The target was holo-[acyl-carrier-protein] synthase from Aquifex aeolicus.

Target sequence: MIGVDIVKNERIKDALERFGDKFLDRIYTKRELEYCYAHCDFLPCLAARWAGKEAVLKAFYTEFKIFLRFKEIEILGNRGRPPTVVINREGVEEILKNYEVIVSLSHERDYSVAVAYIKKKS

Starting antibody Fv: VH: EVQLVQSGAEVKKPGSSVKVSCKASGGTLNNVVISWVRQAPGQGLEWMGGILPVFDITNYAQKFQGRVTITADESTSTAYMELSSLRSEDTAVYYCAREVVFTTEDEFPSWGQGTLVTVSS VL: NFMLTQPHSVSESPGKTVTISCTRSSGSIRSNPVYWYQQRPGSAPTTVIYRNNKRPSGVPDRFSGSIDSSSNSASLTISGLKTEDEADYYCQSVDSSVSQEVFGGGTKLTVL

This is the structural model for those sequences.
Amino acid sequence: MIGVDIVKNERIKDALERFGDKFLDRIYTKRELEYCYAHCDFLPCLAARWAGKEAVLKAFYTEFKIFLRFKEIEILGNRGRPPTVVINREGVEEILKNYEVIVSLSHERDYSVAVAYIKKKS
Amino acid sequence: EVQLVQSGAEVKKPGSSVKVSCKASGGTLNNVVISWVRQAPGQGLEWMGGILPVFDITNYAQKFQGRVTITADESTSTAYMELSSLRSEDTAVYYCAREVVFTTEDEFPSWGQGTLVTVSS
Amino acid sequence: NFMLTQPHSVSESPGKTVTISCTRSSGSIRSNPVYWYQQRPGSAPTTVIYRNNKRPSGVPDRFSGSIDSSSNSASLTISGLKTEDEADYYCQSVDSSVSQEVFGGGTKLTVL
Repeated sequence: MIGVDIVKNERIKDALERFGDKFLDRIYTKRELEYCYAHCDFLPCLAARWAGKEAVLKAFYTEFKIFLRFKEIEILGNRGRPPTVVINREGVEEILKNYEVIVSLSHERDYSVAVAYIKKKS
Repeated sequence: EVQLVQSGAEVKKPGSSVKVSCKASGGTLNNVVISWVRQAPGQGLEWMGGILPVFDITNYAQKFQGRVTITADESTSTAYMELSSLRSEDTAVYYCAREVVFTTEDEFPSWGQGTLVTVSS
Repeated sequence: NFMLTQPHSVSESPGKTVTISCTRSSGSIRSNPVYWYQQRPGSAPTTVIYRNNKRPSGVPDRFSGSIDSSSNSASLTISGLKTEDEADYYCQSVDSSVSQEVFGGGTKLTVL
């Protein structure tokens, strides 16, 4: 199952500006925030993870009829390596035994895009 | 075509509370910020606070912290602003405004018609 | 915290061009997007410019917005001025350091 999402980085900035840490704490895990704020251009990093979470959420619902929350979807990664998706949700352990959740992220200064792919494990 | 329809005018005594409603007719509160702005007679616009209903996140102007409560009911597509411990200085027209966020479409704020709240002893 | 300062009033003749300024007291005007609202007497505000220089559908193209870093200000320009443009105009931005929306004091435009 494939999910995709694209977002204008400034739309994430709009919510961040109006709600500050309340927005960040509702959407991102501590590890995600630590990673993004360790870089000069933290906004594209946050926006790419937003798009990643949306893509995973869409694909996961389409495949399994389960609505994940944004904070239950953790996207971890370094530049130069593919990101890792961690699903922190009770009751989906059997799904995660049998299925792999993969994301690819990309961004420019103005836009971020993510593709999520859910496939059965061999 | 989303219209913001606010509740009717109210007359209140000092020390009481008022709760103004703002209904999104023809739309939802998904992915919107609702802002509350007031205007005293002959004065400018003054931000009171806002809500992002989908995540239940609120923020308040420092001046109103402790007196204002902003809530939303997603099932009725309605936002609320409650102002307590009313004073004569709280006499104003109260507006809600709506802006869609988390989109690639170009969006701009739209405004409700306003609700006159008169505080007199 | 910053303030947005607007002239109290401006006036100009029909057919002419008027510019309404919105000066930010601290931090860069470019750090946060600026919005412009028109309020006719007895009516709710309506958006005429959003995100510095964008115009909603239905707003005439004689309305334009701009940003000037050297004066740390935003400007609303109305060309081909019409009597129906007589209104109060407010700028608005966000102070992201404290997550507060900030309005300018408003400008009364008179079309003589």

All structures and effects on binding described here were computed rather than measured, and they may be mistaken.

The first candidate combined H:F102->D, L:P33->Y and L:S96->R (H: and L: mark the antibody's heavy and light chains, each numbered sequentially; target residues have no prefix). It was predicted to destabilize the complex greatly and was dropped. In CDR-H3, H:F102 had nestled against target I12, A15, F23 and W50, while L:P33 had grazed E17 and L:S96 had rested on it. The candidate could not be placed reliably on the target. Putting a carboxylate into a hydrophobic patch was a plausible cause, but no change was tested alone.

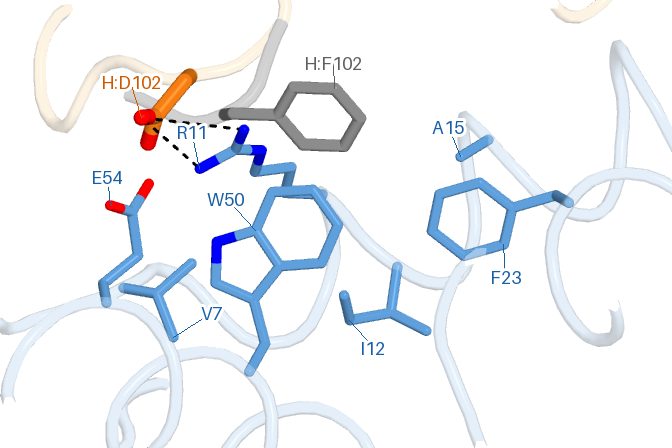
H:F102->D near I12, A15, F23 and W50, with the old side chain gray, the new one orange and target residues blue. Throughout, dashed lines are the polar contacts of just the one model drawn; the text counts only contacts that most of the models share.

H:T104->I, in CDR-H3, was predicted to stabilize the complex slightly, giving a new best design so far. Threonine had lain against target I6 and V7. Isoleucine kept those contacts, reached K8 and Y111, and made a backbone hydrogen bond to K8. A larger, nonpolar side chain probably covered these strands better.

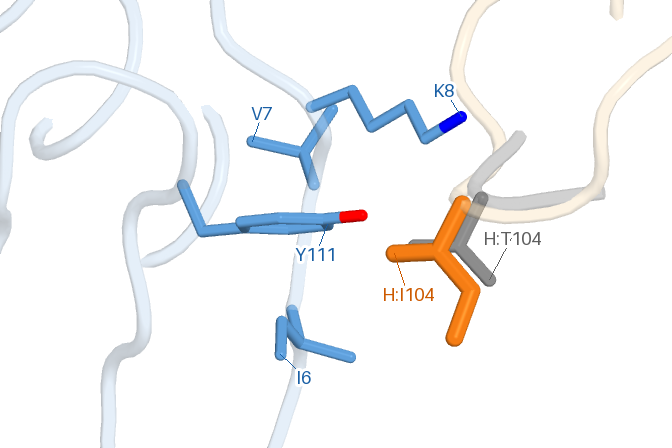
H:T104->I beside target I6, V7, K8 and Y111.

With H:I57->L in CDR-H2, predicted stability hardly moved, so isoleucine stayed. Leucine still met target F19 and K22 but traded R26 for F23. Elsewhere, L:S99 gained contacts with F19 and G20, and H:E105 lost its backbone hydrogen bond to R11. The two isomers seemed to suit this surface about equally.

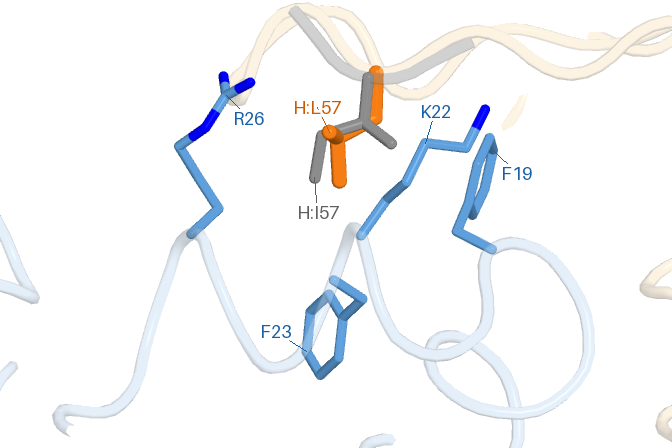
H:I57->L among target F19, K22, F23 and R26.

Together, H:F55->Y, H:V100->L and H:E107->Y were predicted to destabilize the complex and were discarded. In CDR-H2, H:F55 had pressed against target R26, I27, W50 and F70; tyrosine retained only the I27 contact and the backbone hydrogen bond to R26. Both CDR-H3 positions merely brushed R11, before and after. The lost packing may have outweighed new polar contacts from H:D56 and H:D106, though no single change could be blamed.

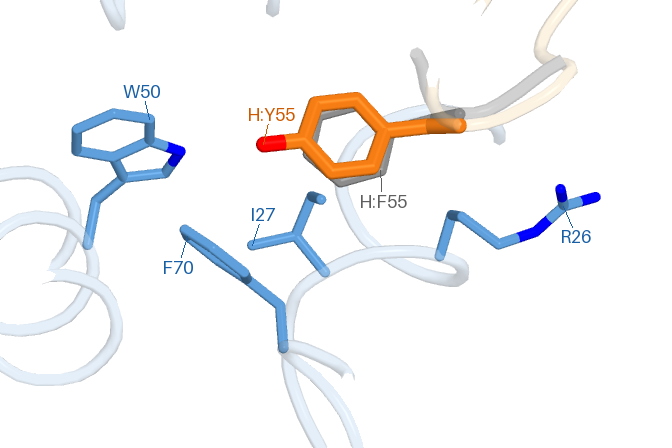
H:F55->Y with target R26, I27, W50 and F70.

The CDR-L1 change L:S31->I was predicted to be neutral and was not kept. Serine had sat at the fringe of target K13 and E17, and isoleucine made a backbone hydrogen bond to K13. Backbone bonds to R11 also appeared in CDR-H3, but the new hydrophobic side chain found no packing of its own.

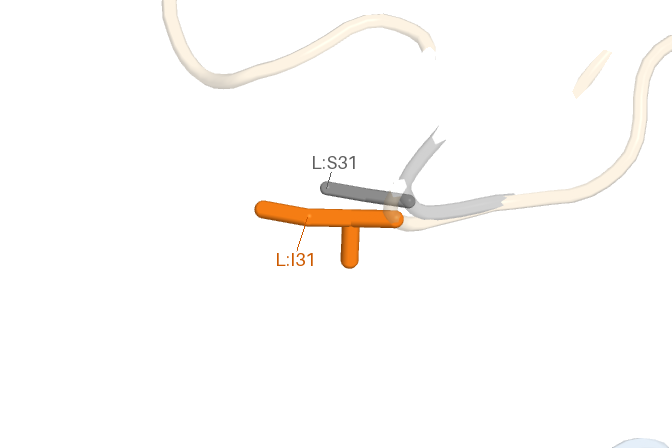
L:S31->I, with no target residue near enough to be drawn.

L:R51->Y, in CDR-L2, was predicted to destabilize the complex, so arginine remained. It had formed salt bridges with target E10 and D14, despite lying near the positive R11. Tyrosine leaned on E10 and R11 and hydrogen-bonded to R11, but could not replace the bridges. Pairing with the helix's acidic residues apparently mattered more than relieving the repulsion.

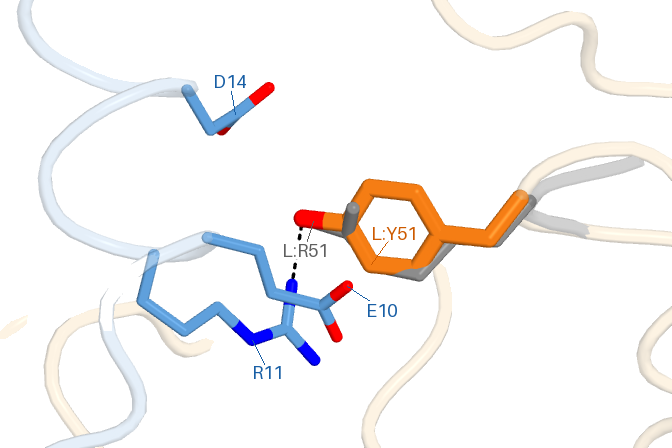
L:R51->Y next to target E10, R11 and D14.

The candidate carrying L:S28->N was predicted to be about as stable as the best design so far and was set aside. Neither residue at this CDR-L1 position held a lasting contact with the target. Gains around target R18, F19 and G20 came with losses at I6 and K8, and perhaps these cancelled.

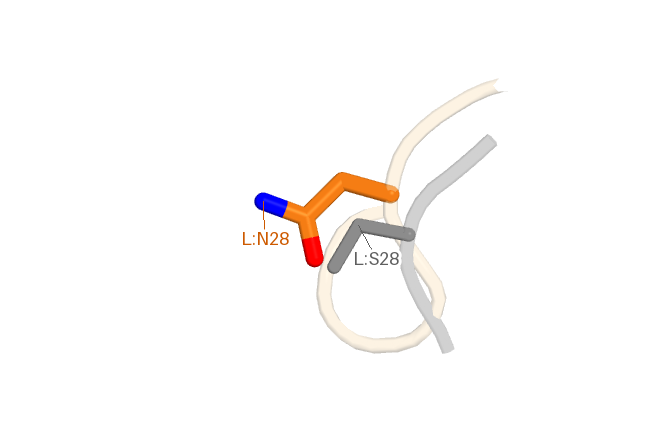
L:S28->N, with no target residue within drawing range.

Shortening a CDR-H3 side chain with H:E107->D was predicted to stabilize the complex slightly, and the change was carried forward. Both acids only skimmed target R11. A backbone hydrogen bond to R11 formed at H:V100 as the one at H:E105 disappeared, and H:I104 stopped packing against K8. The loop may have settled differently, but the contacts did not clearly explain the gain.

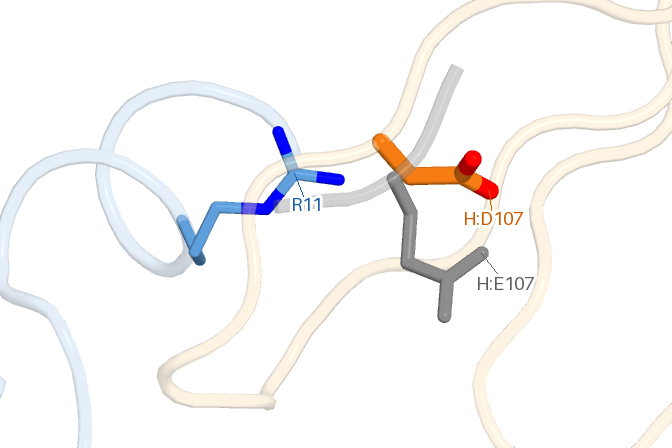
H:E107->D near target R11.

For L:S96->K in CDR-L3, the prediction was essentially unchanged stability, and serine was retained. Lysine rested on target E17 just as serine had, without forming a salt bridge. Placing opposite charges near each other does not ensure that they pair, since water competes for both.

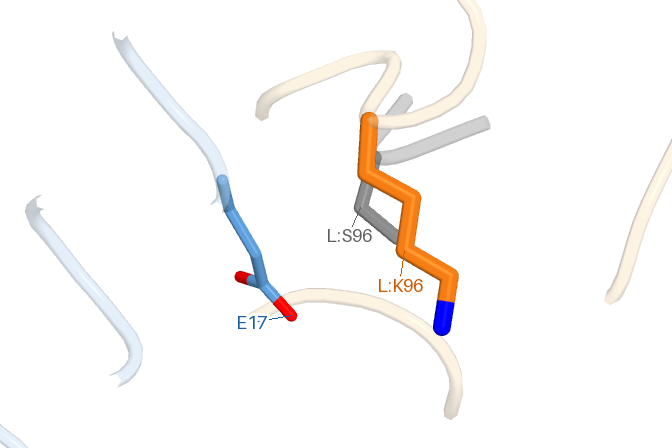
L:S96->K alongside target E17.

H:E99->D, in CDR-H3, was predicted neither to stabilize nor to destabilize the complex and was passed over. Glutamate had bridged to target R11 and R18 while sitting close to the negative D14. The shorter aspartate kept only R18, shedding an attraction and a repulsion together. Meanwhile, H:D106 switched its salt bridge from K8 to R11.

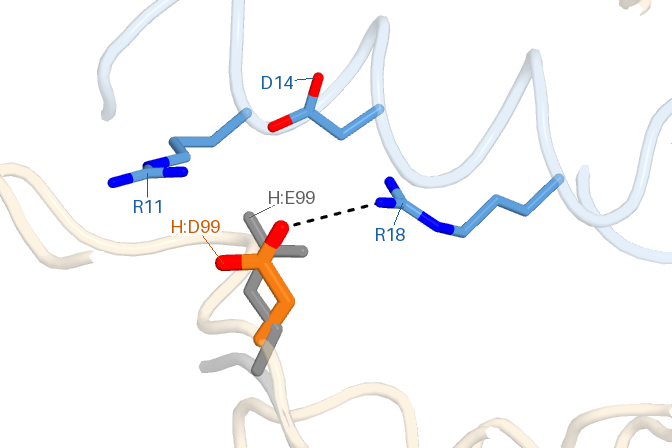
H:E99->D with target R11, D14 and R18.

Tried alone, H:F55->Y left predicted stability about level and was not adopted. Tyrosine kept target I27, F70 and the backbone bond to R26, but lost packing against R26 and W50. A new backbone bond from H:D56 to R26 may have compensated. This suggested that tyrosine alone did not explain the earlier setback of the triple change, although the background now included H:D107.

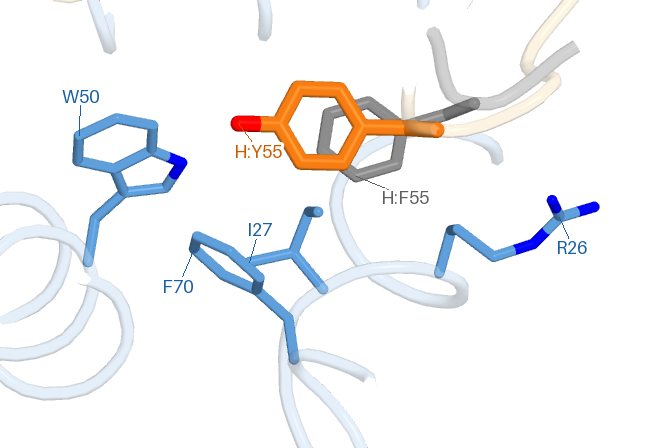
H:F55->Y amid target R26, I27, W50 and F70.

At the same position, H:F55->I was predicted to stabilize the complex and joined the best design so far. Isoleucine exchanged target W50 for F23 while preserving the packing against R26, I27 and F70 and the backbone bond to R26. H:D56 again bonded to R26, but since tyrosine had also produced that bond, the fit of the compact, branched side chain was the likelier explanation.

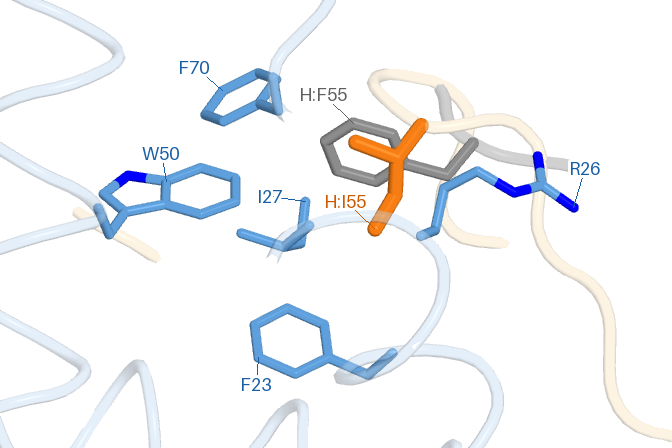
H:F55->I among target F23, R26, I27, W50 and F70.

A candidate combining H:V54->R, H:V101->L and L:S31->K was predicted to stabilize the complex, and all three changes were kept. In CDR-H2, H:V54 had scarcely reached target W50, whereas arginine formed a salt bridge with E54 and lay against F70. In CDR-H3, H:V101 had grazed R11, whereas leucine made a backbone hydrogen bond to it and packed against A15. L:K31 stayed peripheral, near K13 and E17. The longer heavy-chain side chains plausibly reached unused surface, but their contributions were not isolated.

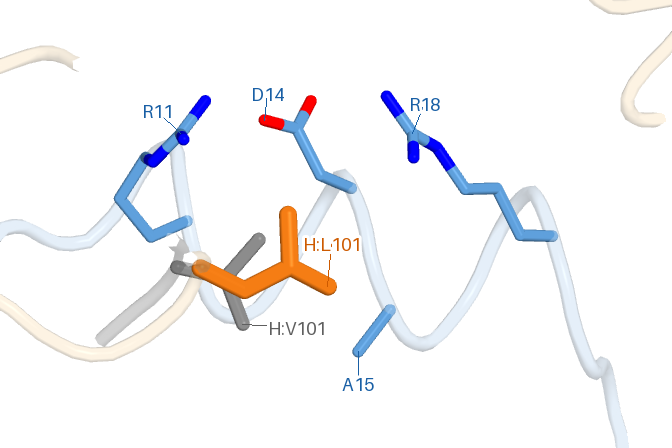
H:V101->L beside target R11, D14, A15 and R18.

H:T58->M, in CDR-H2, had no appreciable predicted effect, so threonine stayed. Both residues hydrogen-bonded to target K22 through the backbone. A contact made by the main chain can be indifferent to the side chain, as it seemed to be here.

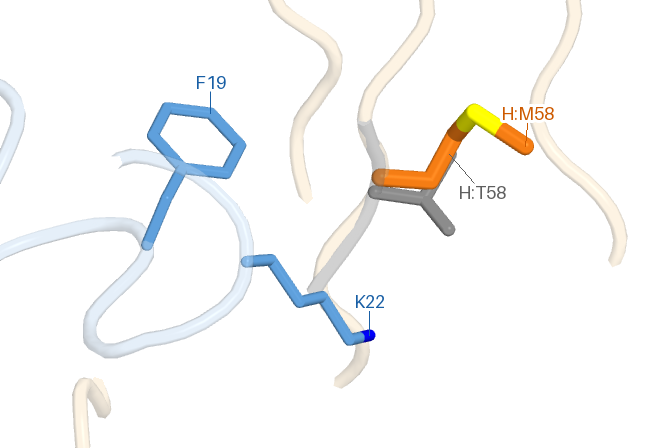
H:T58->M near target F19 and K22.

Predicted stability held steady with L:S99->N in CDR-L3, and the change was left out. Asparagine preserved serine's hydrogen bond to the backbone of target E17 and added packing against R18 and F19. The extra contact brought no evident benefit, possibly because burying a polar amide has its own cost.

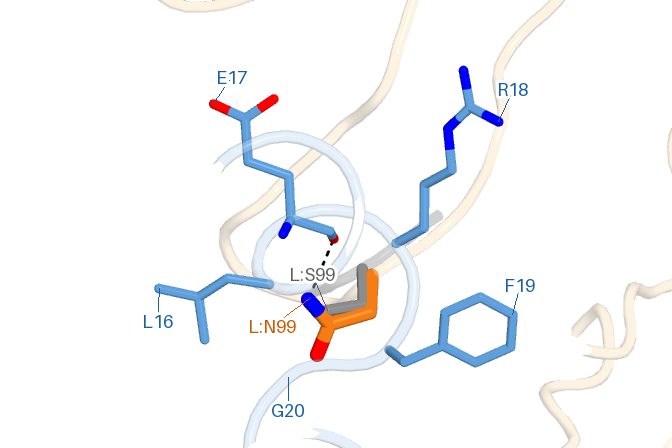
L:S99->N along target L16, E17, R18, F19 and G20.

Removing a charge with H:E99->L was predicted to leave the complex about as stable, and glutamate was retained. Leucine gave up the salt bridges to target R11 and R18 and only brushed R18. However, H:V33 now met R18, while H:E105 and H:D106 engaged R11. As with aspartate at this position, neighbours appeared to make up for the loss.

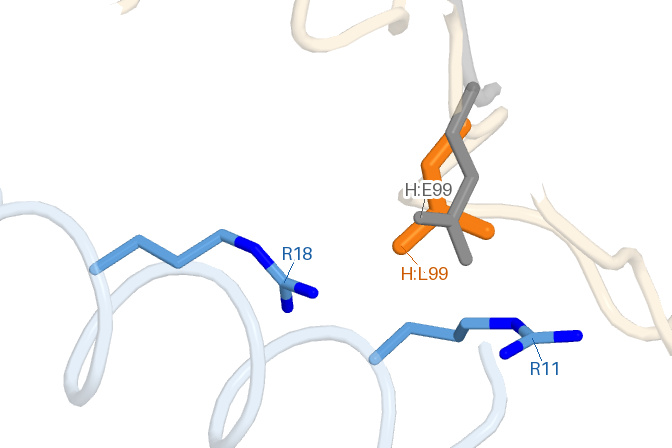
H:E99->L with target R11 and R18.

H:R54->Y was predicted to make little difference to stability, so arginine stayed. Tyrosine replaced the salt bridge to target E54 with a hydrogen bond and packed against W50, E54 and F70. Nearby, H:I55 gained W50 and H:F102 lost F23. A large side chain with a polar tip seemed sufficient here, whether charged or not.

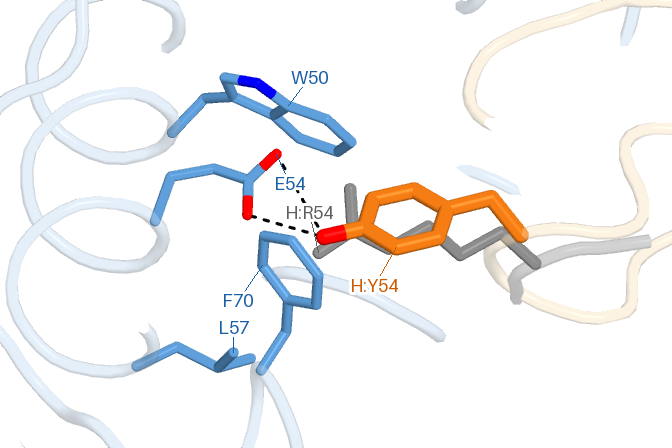
H:R54->Y beside target W50, E54, L57 and F70.

The best design overall carried H:V54->R, H:F55->I, H:V101->L, H:T104->I, H:E107->D and L:S31->K. Together these changes were predicted to stabilize the complex greatly relative to the start, and the interface was modelled with confidence.

Final sequence: VH: EVQLVQSGAEVKKPGSSVKVSCKASGGTLNNVVISWVRQAPGQGLEWMGGILPRIDITNYAQKFQGRVTITADESTSTAYMELSSLRSEDTAVYYCAREVLFTIEDDFPSWGQGTLVTVSS VL: NFMLTQPHSVSESPGKTVTISCTRSSGSIRKNPVYWYQQRPGSAPTTVIYRNNKRPSGVPDRFSGSIDSSSNSASLTISGLKTEDEADYYCQSVDSSVSQEVFGGGTKLTVL

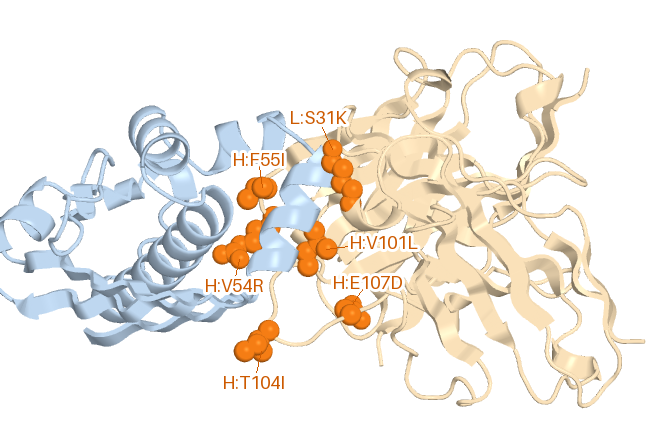
The whole final complex, with the target pale blue, the binder pale orange and side chains that differ from the start as orange spheres.

The predictions favored a binder that covered the target's hydrophobic surface with heavy-chain residues: aromatic H:F102 against I12, A15, F23 and W50, branched H:I55 against F23, I27 and F70, and an aliphatic residue at H:57 against F19. Isoleucine at H:104, against I6 and Y111, and aspartate at H:107 each added a little. Arginine at H:54 and leucine at H:101 were favored as part of a group with L:K31, and tyrosine served about equally at H:54.

Among polar contacts, the predictions favored keeping the positive L:R51 opposite target E10 and D14, whereas the charge at H:99 was dispensable. Backbone hydrogen bonds to R11, K22 and R26 completed the modelled interface. Single changes at L:28, L:31, L:96, L:99 and H:58 offered little. The changes to avoid were tyrosine at L:51 and the combinations that put aspartate at H:102 or tyrosines at H:55 and H:107.